# Antibody Fv substitutions against a bacterial response regulator

The target is a bacterial two-component system response regulator.

Target sequence: MTELPIDENTPRILIVEDEPKLGQLLIDYLRAASYAPTLINHGDKVLPYVRQTPPDLILLDLMLPGTDGLTLCREIRRFSDIPIVMVTAKIEEIDRLLGLEIGADDYICKPYSPREVVARVKNHFAPL

Starting Fv, with VH and VL each numbered sequentially: VH: QITLKESGPTLVKPTQTLTLTCTVSGFSLTRYSVHWIRQPPGKALEWLGVIRRLDTKNYNAAFMSRLTITKDNSKNQVVLTMNNMDPVDTATYYCARLDGTINALDYWGQGTLVTVSS VL: DIQMTQSPSSLSASVGDRVTITCKASQDIENRLAWYQQKPGKAPKLLIYDASTRYTGVPDRFSGSGYGTDFTFTISSLQPEDIATYFCQQYYDRPLTFGQGTKLEIK

In silico complex, binder last:
């Protein structure tokens, strides 16, 4: 059975999250919202993927095995303007991250509603 | 339809601050990043920096100590400020839009020549 | 910083000729290379991105090839309106860097 071609106009969302249940939850909600999510669960796999298969938006957890989210955001900004939404477990970290000017476009604190994540993603793609 | 236009002084004295405005039309600064590039006479183009849709920035390390890029989304304006100008900063200055889908500078302004001299 | 070395610096050719311009990167940039056309007093125009993909509305006579460090830009049959300076640009890593340009003239 031949799979149909992927619609090149469907926004591709990279989810970088090491918790399997949370990663799957985000996949399910983003698919239901007509996005094309991909999940990466280890920081060391992110940069090669973004260079080779650039997504349209990145949801990037701050705490990851291997290369952490802070480092990844800085490295991605060396070659890309792709929207990056950082996800952190502590709301007080958001002010610190803003002060470091790491180049992230938005921040979400855990625990979050999956609907809030989808709404933030929609905002980045909404027409004017 | 899509246009970018650089404006500002064409003559600046050494040590003065240069301010250039890029006025855009046909697209929104809330959806596209804008890059600044310059070309000294007879030399290759040099990338200065970028301002992204949510005001995050990167500057070329060679210029970052004296370079500031800001924008006003409601006025469709991106502003380049460069302190402590020197005759070697004489160049044509361009703003350009990056198309995030192809990751390339698809529309450029016509450029403005800035001469730095006594 | 990634250096882009472009050759030749200038080129003179006749209408109908095949024209070739090269760019060499100081390190592997994969296919992250664009080609631009700039006429005097005008804004640069994007012709080719990802080394070989023509931008929308660009005539078929313009093409690009290469991967890694060696890149080629070709005009298959030179037209009078192709008089311009052509330059390459890498976007593999910032700062973005550019070739010095090739001034193309008609004999």
């Amino acid at each position: 059975m031949t799979e149909l071609p992927i619609d090149e106009n469907t926004p591709r969302i990279l989810i970088v999250e090491d918790e399997p249940k949370l990663g799957q939850l985000l996949i399910d909600y983003l698919r239901a919202a007509s996005y094309a999510p991909t999940l990466i669960n280890h920081g060391d796999k992110v940069l090669p993927y973004v260079r080779q298969t650039p997504p349209d938006l990145i949801l990037l957890d701050l705490m990851l095995p291997g290369t952490d989210g802070l480092t990844l955001c800085r490295e991605i900004r060396r070659f890309s303007d792709i929207p990056i939404v950082m996800v952190t477990a502590k709301i007080e970290e958001i002010d610190r991250l803003l002060g470091l000017e790491i180049g992230a476009d938005d921040y979400i604190c855990k625990p979050y509603s999956p609907r809030e994540v989808v709404a933030r993603v929609k905002n980045h793609f909404a027409p004017l | 339809q899509i246009t970018l236009k650089e404006s500002g002084p064409t003559l600046v004295k050494p040590t003065q601050t240069l301010t250039l405005t890029c006025t855009v039309s046909g697209f929104s600064l809330t959806r596209y990043s804008v890059h600044w590039i310059r070309q000294p006479p007879g030399k290759a183009l040099e990338w200065l920096g970028v301002i992204r849709r949510l005001d995050t920035k990167n500057y070329n390390a060679a210029f970052m100590s004296r370079l500031t890029i800001t924008k006003d989304n409601s006025k469709n304006q991106v502003v380049l400020t460069m302190n402590n100008m020197d005759p070697v900063d004489t160049a044509t200055y361009y703003c350009a839009r990056l198309d995030g889908t192809i990751n390339a500078l698809d529309y450029w302004g016509q450029g403005t020549l800035v001469t730095v001299s006594s | 910083d990634i250096q882009m070395t472009q050759s030749p610096s200038s080129l003179s050719a006749s209408v109908g000729d095949r024209v070739t311009i090269t760019c060499k990167a100081s390190q592997d940039i994969e296919n992250r290379l664009a080609w631009y056309q700039q006429k005097p007093g005008k804004a640069p125009k994007l012709l080719i991105y990802d080394a070989s993909t023509r931008y929308t509305g660009v005539p078929d006579r313009f093409s690009g090839s290469g991967y890694g460090t060696d890149f080629t830009f070709t005009i298959s049959s030179l037209q009078p309106e192709d008089i311009a300076t052509y330059f390459c640009q890498q976007y593999y890593d910032r700062p973005l860097t550019f070739g010095q340009g090739t001034k193309l003239e008609i004999k």

All structures and binding effects here are predicted rather than measured, and could be mistaken.

1. Do lysine in place of VH Arg52 and valine in place of VH Asn103 make the starting Fv a weaker binder? Yes, it is predicted to be much weaker. Arg52, in CDR-H2, forms a salt bridge with target Asp81 and rests against target Arg77 despite their like charges, while Asn103, in CDR-H3, only grazes target Phe79. The variant has no reliable bound arrangement. Lysine keeps the charge but lacks arginine's flat guanidinium group, which may matter, although this step cannot separate the substitutions.

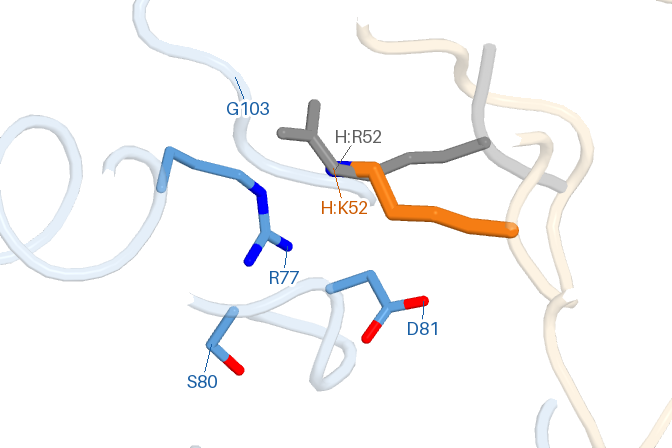
Lysine in place of VH Arg52 near target Arg77 and Asp81, with the old side chain gray, the new one orange and target residues blue. Here and below, any dashes link polar atoms that lie close in one sampled model; some don't hold up in repeat predictions, and the text doesn't count them.

2. What is the net effect on binding of histidine in place of VH Arg52 and methionine in place of VH Thr56? A large predicted loss. Histidine is shorter than arginine and mostly neutral, so it probably cannot maintain the salt bridge to target Asp81. Methionine adds length where Thr56, also in CDR-H2, meets target Gly103. The new contacts are uncertain, and either substitution could contribute.

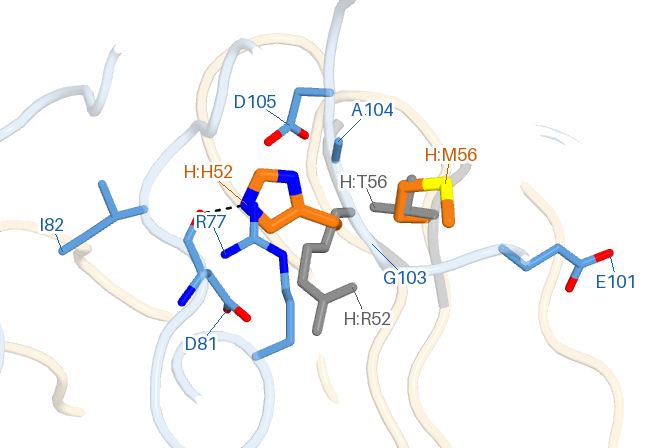
Histidine in place of VH Arg52 and methionine in place of VH Thr56, near target Arg77, Asp81 and Gly103.

3. Does tyrosine in place of VH Arg52, with histidine in place of VH Leu54, improve or worsen binding? It worsens predicted binding sharply. Leu54, in CDR-H2, lies against target Asp105 and His124. No dependable complex emerges, but tyrosine offers target Asp81 no positive charge, and a polar ring may fit leucine's space poorly.

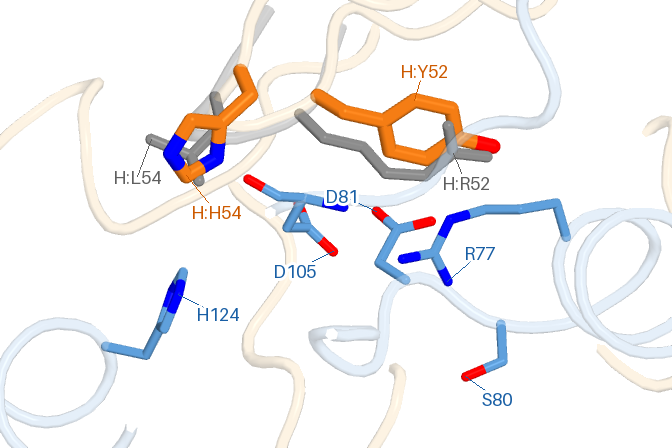
Tyrosine in place of VH Arg52 and histidine in place of VH Leu54, near target Asp81, Asp105 and His124.

4. True or false: with serine in place of VH Arg52, the Fv binds less tightly than the running best? True, it is predicted to bind far less tightly. This lone substitution is enough to leave the Fv without a clear placement. Serine is small and neutral, and presumably gives up both the salt bridge to target Asp81 and the packing against target Arg77.

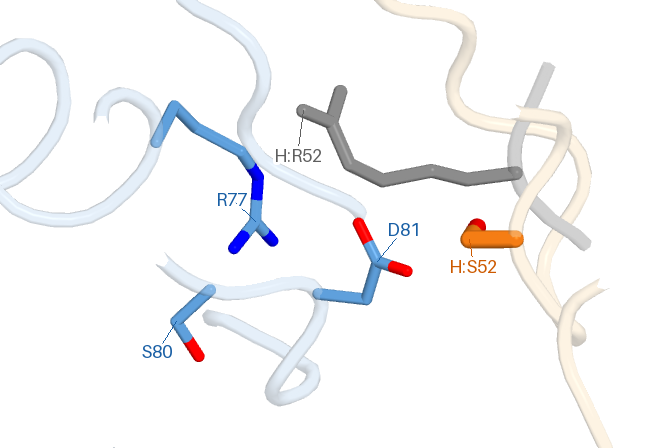
Serine in place of VH Arg52, near target Arg77, Ser80 and Asp81.

5. How do glutamate in place of VH Arg52 and lysine in place of VH Leu54 affect the bound state? The modelled bound state is strongly destabilised. Its geometry is unresolved, but glutamate would bring a negative charge toward target Asp81. Any attraction between the new lysine and target Asp105 appears insufficient to compensate.

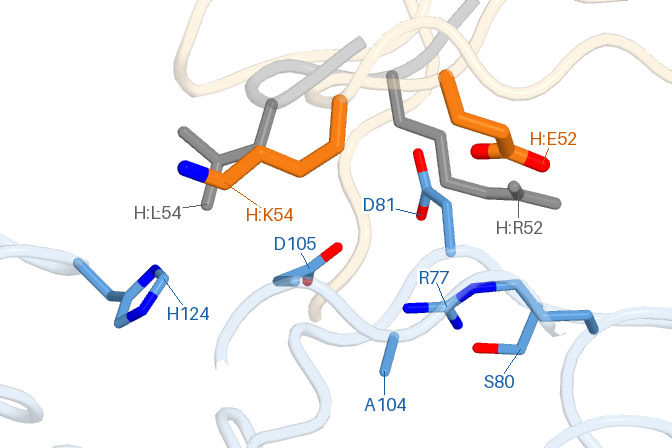
Glutamate in place of VH Arg52 and lysine in place of VH Leu54, near target Asp81, Asp105 and His124.

6. Do leucine in place of VH Arg31 and asparagine in place of VH Thr56 make a weaker binder? Yes, a far weaker one by prediction. Arg31, in CDR-H1, hydrogen-bonds to the backbone of target Ala126 and lies against that residue and target Leu128. Leucine's side chain cannot hydrogen-bond, and asparagine may disturb the contact with target Gly103. Without a trustworthy structure, the cause stays open.

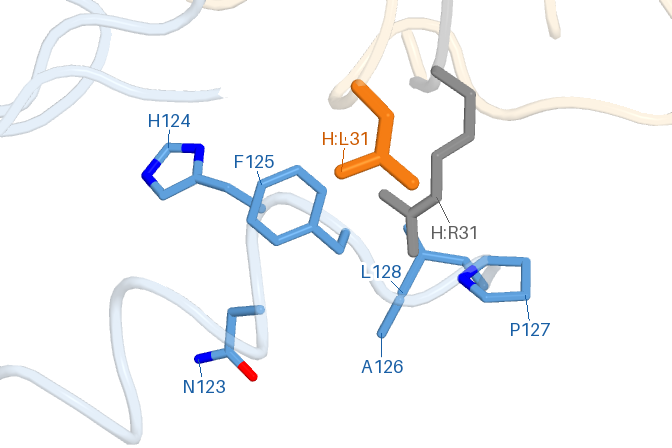
Leucine in place of VH Arg31, near target Phe125, Ala126 and Leu128.

7. What is the net effect of tyrosine in place of VH His35 and phenylalanine in place of VH Val50? A large loss in computed binding. His35, in CDR-H1, hydrogen-bonds to target Asp81, which Val50, in CDR-H2, just brushes. The larger rings may crowd that aspartate, though the variant cannot be placed well enough to tell. The starting Fv remains the running best.

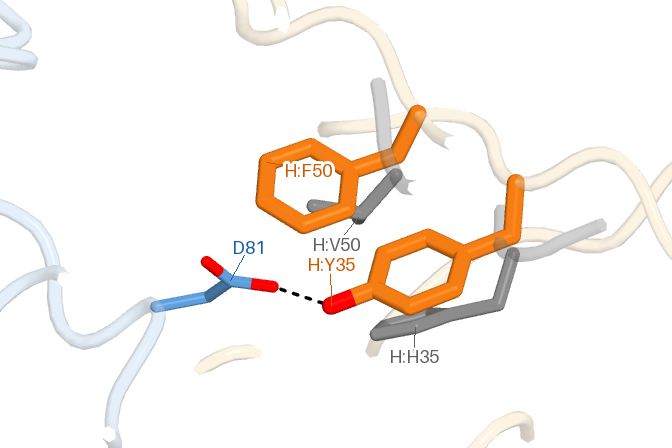
Tyrosine in place of VH His35 and phenylalanine in place of VH Val50, near target Asp81.

8. Does glutamine in place of VH Arg53 improve or worsen binding? It improves predicted binding greatly, and the variant becomes the running best. Arg53, in CDR-H2, hydrogen-bonds to the backbone of target His124, whereas glutamine settles against target Pro83. A shorter, neutral side chain may suit this partly nonpolar spot because there is no charge to strip of water on binding.

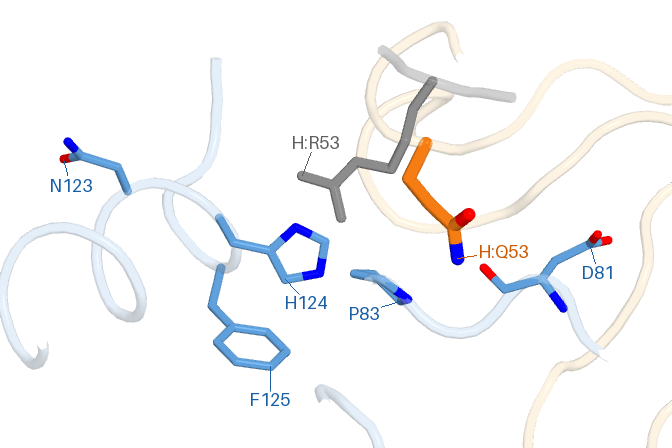
Glutamine in place of VH Arg53, near target Pro83 and His124.

9. True or false: arginine in place of VH Thr101, with tryptophan in place of VL Arg32, loosens binding relative to the running best? False, predicted binding is tighter, and both substitutions are carried forward. Thr101, in CDR-H3, scarcely reaches target Arg12 and Pro54, but arginine forms a salt bridge with target Asp56 and hydrogen-bonds to the backbone of target Glu8. In CDR-L1, tryptophan keeps the packing against target Arg51, adds target Phe79 and may relieve charge repulsion. Either substitution, or both, could supply the gain.

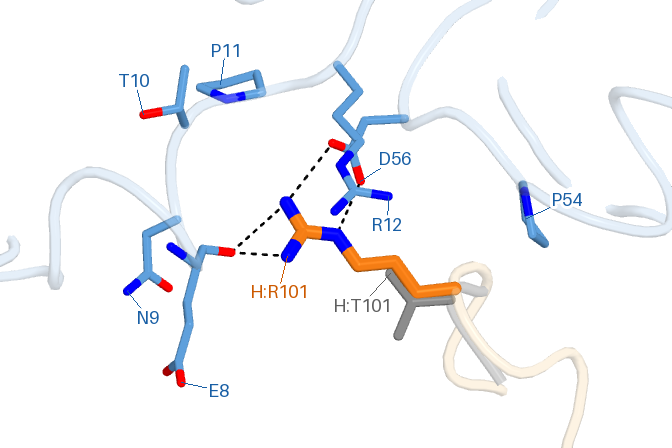
Arginine in place of VH Thr101, near target Glu8, Arg12 and Asp56.

10. How would you characterise the impact of histidine in place of VH Ser33 and phenylalanine in place of VH Arg101? The computed bound state is severely destabilised. Ser33, in CDR-H1, hydrogen-bonds to target Asp81, where histidine may be too bulky. Phenylalanine cannot reproduce arginine's polar links to target Asp56 and Glu8. Both explanations are inferences, since the variant finds no convincing fit.

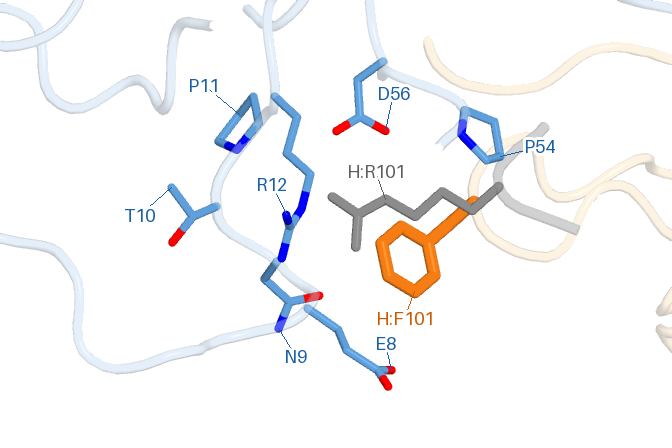
Phenylalanine in place of VH Arg101, near target Glu8, Arg12 and Asp56.

11. Does serine in place of VH Arg52 make the present running best a weaker binder? Yes, much weaker in the prediction, as in step 4. This time the contacts can be read: serine only skims target Asp81 and Asp105, losing the salt bridge and the packing against target Arg77. VH Thr56 also loses contact with target Asp105. VH Val50 now rests against target Asp81, apparently a poor replacement.

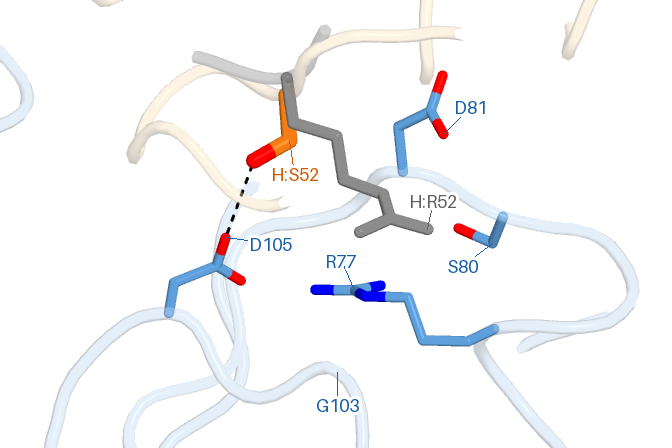
Serine in place of VH Arg52, near target Arg77, Asp81 and Asp105.

12. What is the net effect of giving the running best phenylalanine in place of VL Arg94? A large predicted loss in binding. Arg94, in CDR-L3, forms its own salt bridge with target Asp81 and lies along target Arg78, their backbones hydrogen-bonded. The variant's placement is uncertain. Phenylalanine could in principle keep the backbone bond, so the missing charge is a likelier cause.

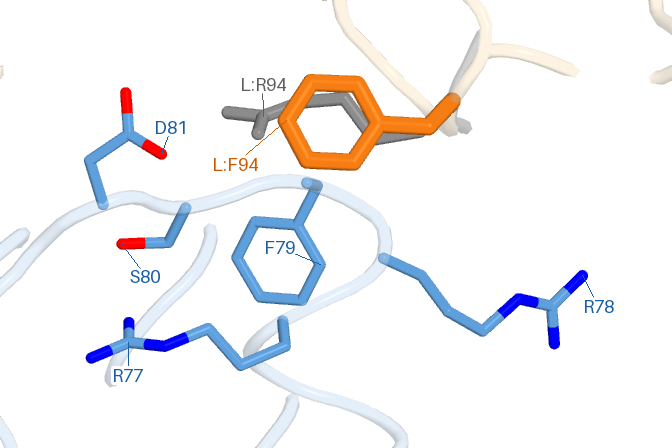
Phenylalanine in place of VL Arg94, overlaid on the earlier design's pose near target Arg78 and Asp81.

13. Do glutamine in place of VH Asn58 and lysine in place of VL Asn31 improve or worsen binding? They improve it in the model, and both join the running best. Neither asparagine holds a lasting target contact. Glutamine, in CDR-H2, hydrogen-bonds to the backbone of target Arg77, and lysine, in CDR-L1, to target Gln52. Longer reach plausibly explains the joint gain, which comes even though VL Trp32 loses contact with target Phe79.

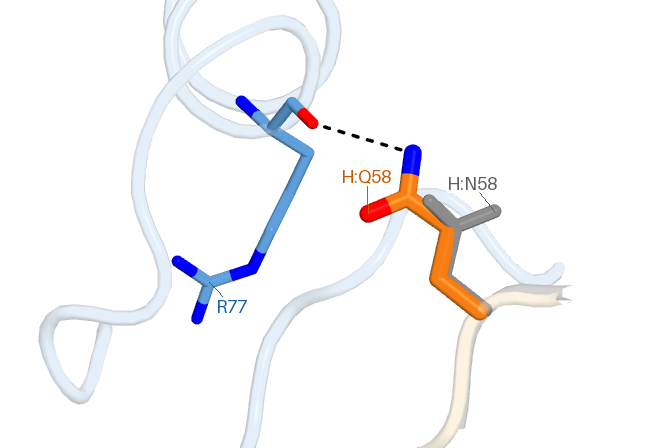
Glutamine in place of VH Asn58, near target Arg77.

14. True or false: with alanine in place of VH Ser33 and asparagine in place of VL Tyr92, the Fv binds less tightly? False, predicted binding is roughly equal, and the running best stands. Alanine stays against target Asp81 but loses serine's hydrogen bond. In CDR-L3, asparagine keeps the backbone hydrogen bond to target Arg51 and trades tyrosine's packing for further hydrogen bonding to it. The effects may each be small, or may cancel.

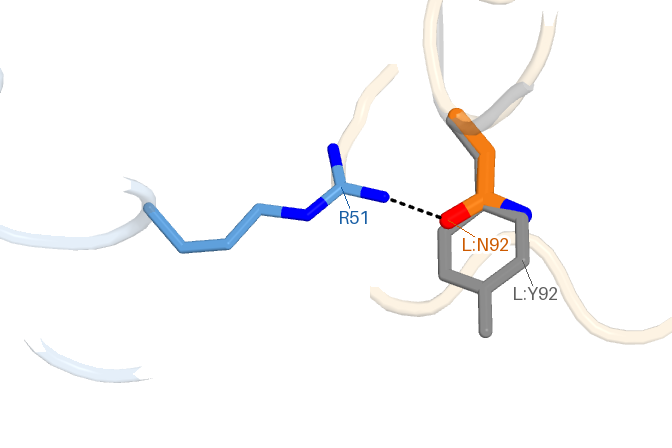
Asparagine in place of VL Tyr92, near target Arg51.

15. How does proline in place of VH Gln58 affect the bound state? It is predicted to be destabilised, so glutamine stays. Proline cannot donate the hydrogen bond to the backbone of target Arg77 and makes no persistent contact instead. VH Thr56 also loses its packing against target Asp105, perhaps because proline constrains the nearby backbone.

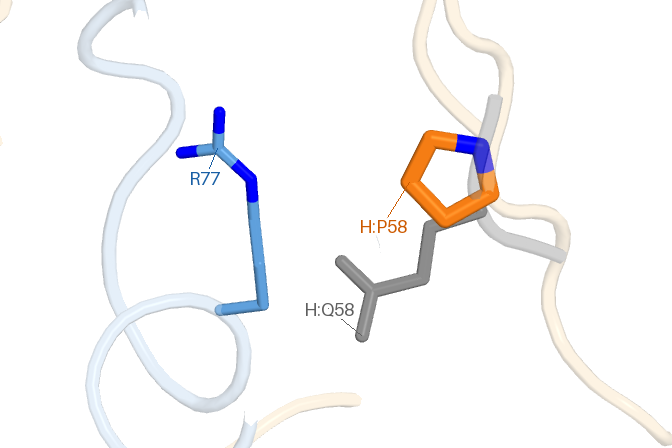
Proline in place of VH Gln58, near target Arg77.

The best design overall comes from step 13 and is predicted to bind far better than the start. It carries VH Gln53, Gln58 and Arg101, with VL Lys31 and Trp32.

Its sequence: VH: QITLKESGPTLVKPTQTLTLTCTVSGFSLTRYSVHWIRQPPGKALEWLGVIRQLDTKQYNAAFMSRLTITKDNSKNQVVLTMNNMDPVDTATYYCARLDGRINALDYWGQGTLVTVSS VL: DIQMTQSPSSLSASVGDRVTITCKASQDIEKWLAWYQQKPGKAPKLLIYDASTRYTGVPDRFSGSGYGTDFTFTISSLQPEDIATYFCQQYYDRPLTFGQGTKLEIK

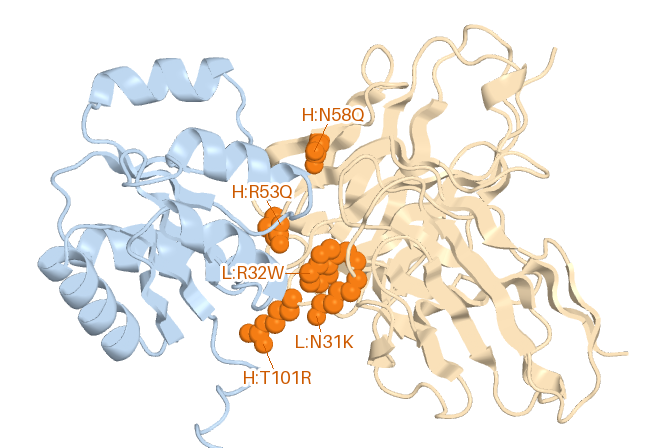
The whole final complex, with the target pale blue, the binder pale orange and side chains that differ from the start as orange spheres.

The predictions favor a binder built around target Asp81, with salt bridges from VH Arg52 and VL Arg94 and hydrogen bonds from VH His35 and Ser33. Alanine appears tolerable at VH 33, at least alongside VL Asn92. Nearby, they favor neutral glutamine at VH 53 against target Pro83, and glutamine at VH 58 reaching the backbone of target Arg77.

Evidence from paired substitutions also supports arginine at VH 101 facing target Asp56, tryptophan at VL 32 against target Arg51, and lysine at VL 31 near target Gln52. The predictions argue against replacing VH Arg52 or VL Arg94, against proline at VH 58 and, less certainly, against larger rings at VH 33, 35 and 50, where space around target Asp81 seems limited.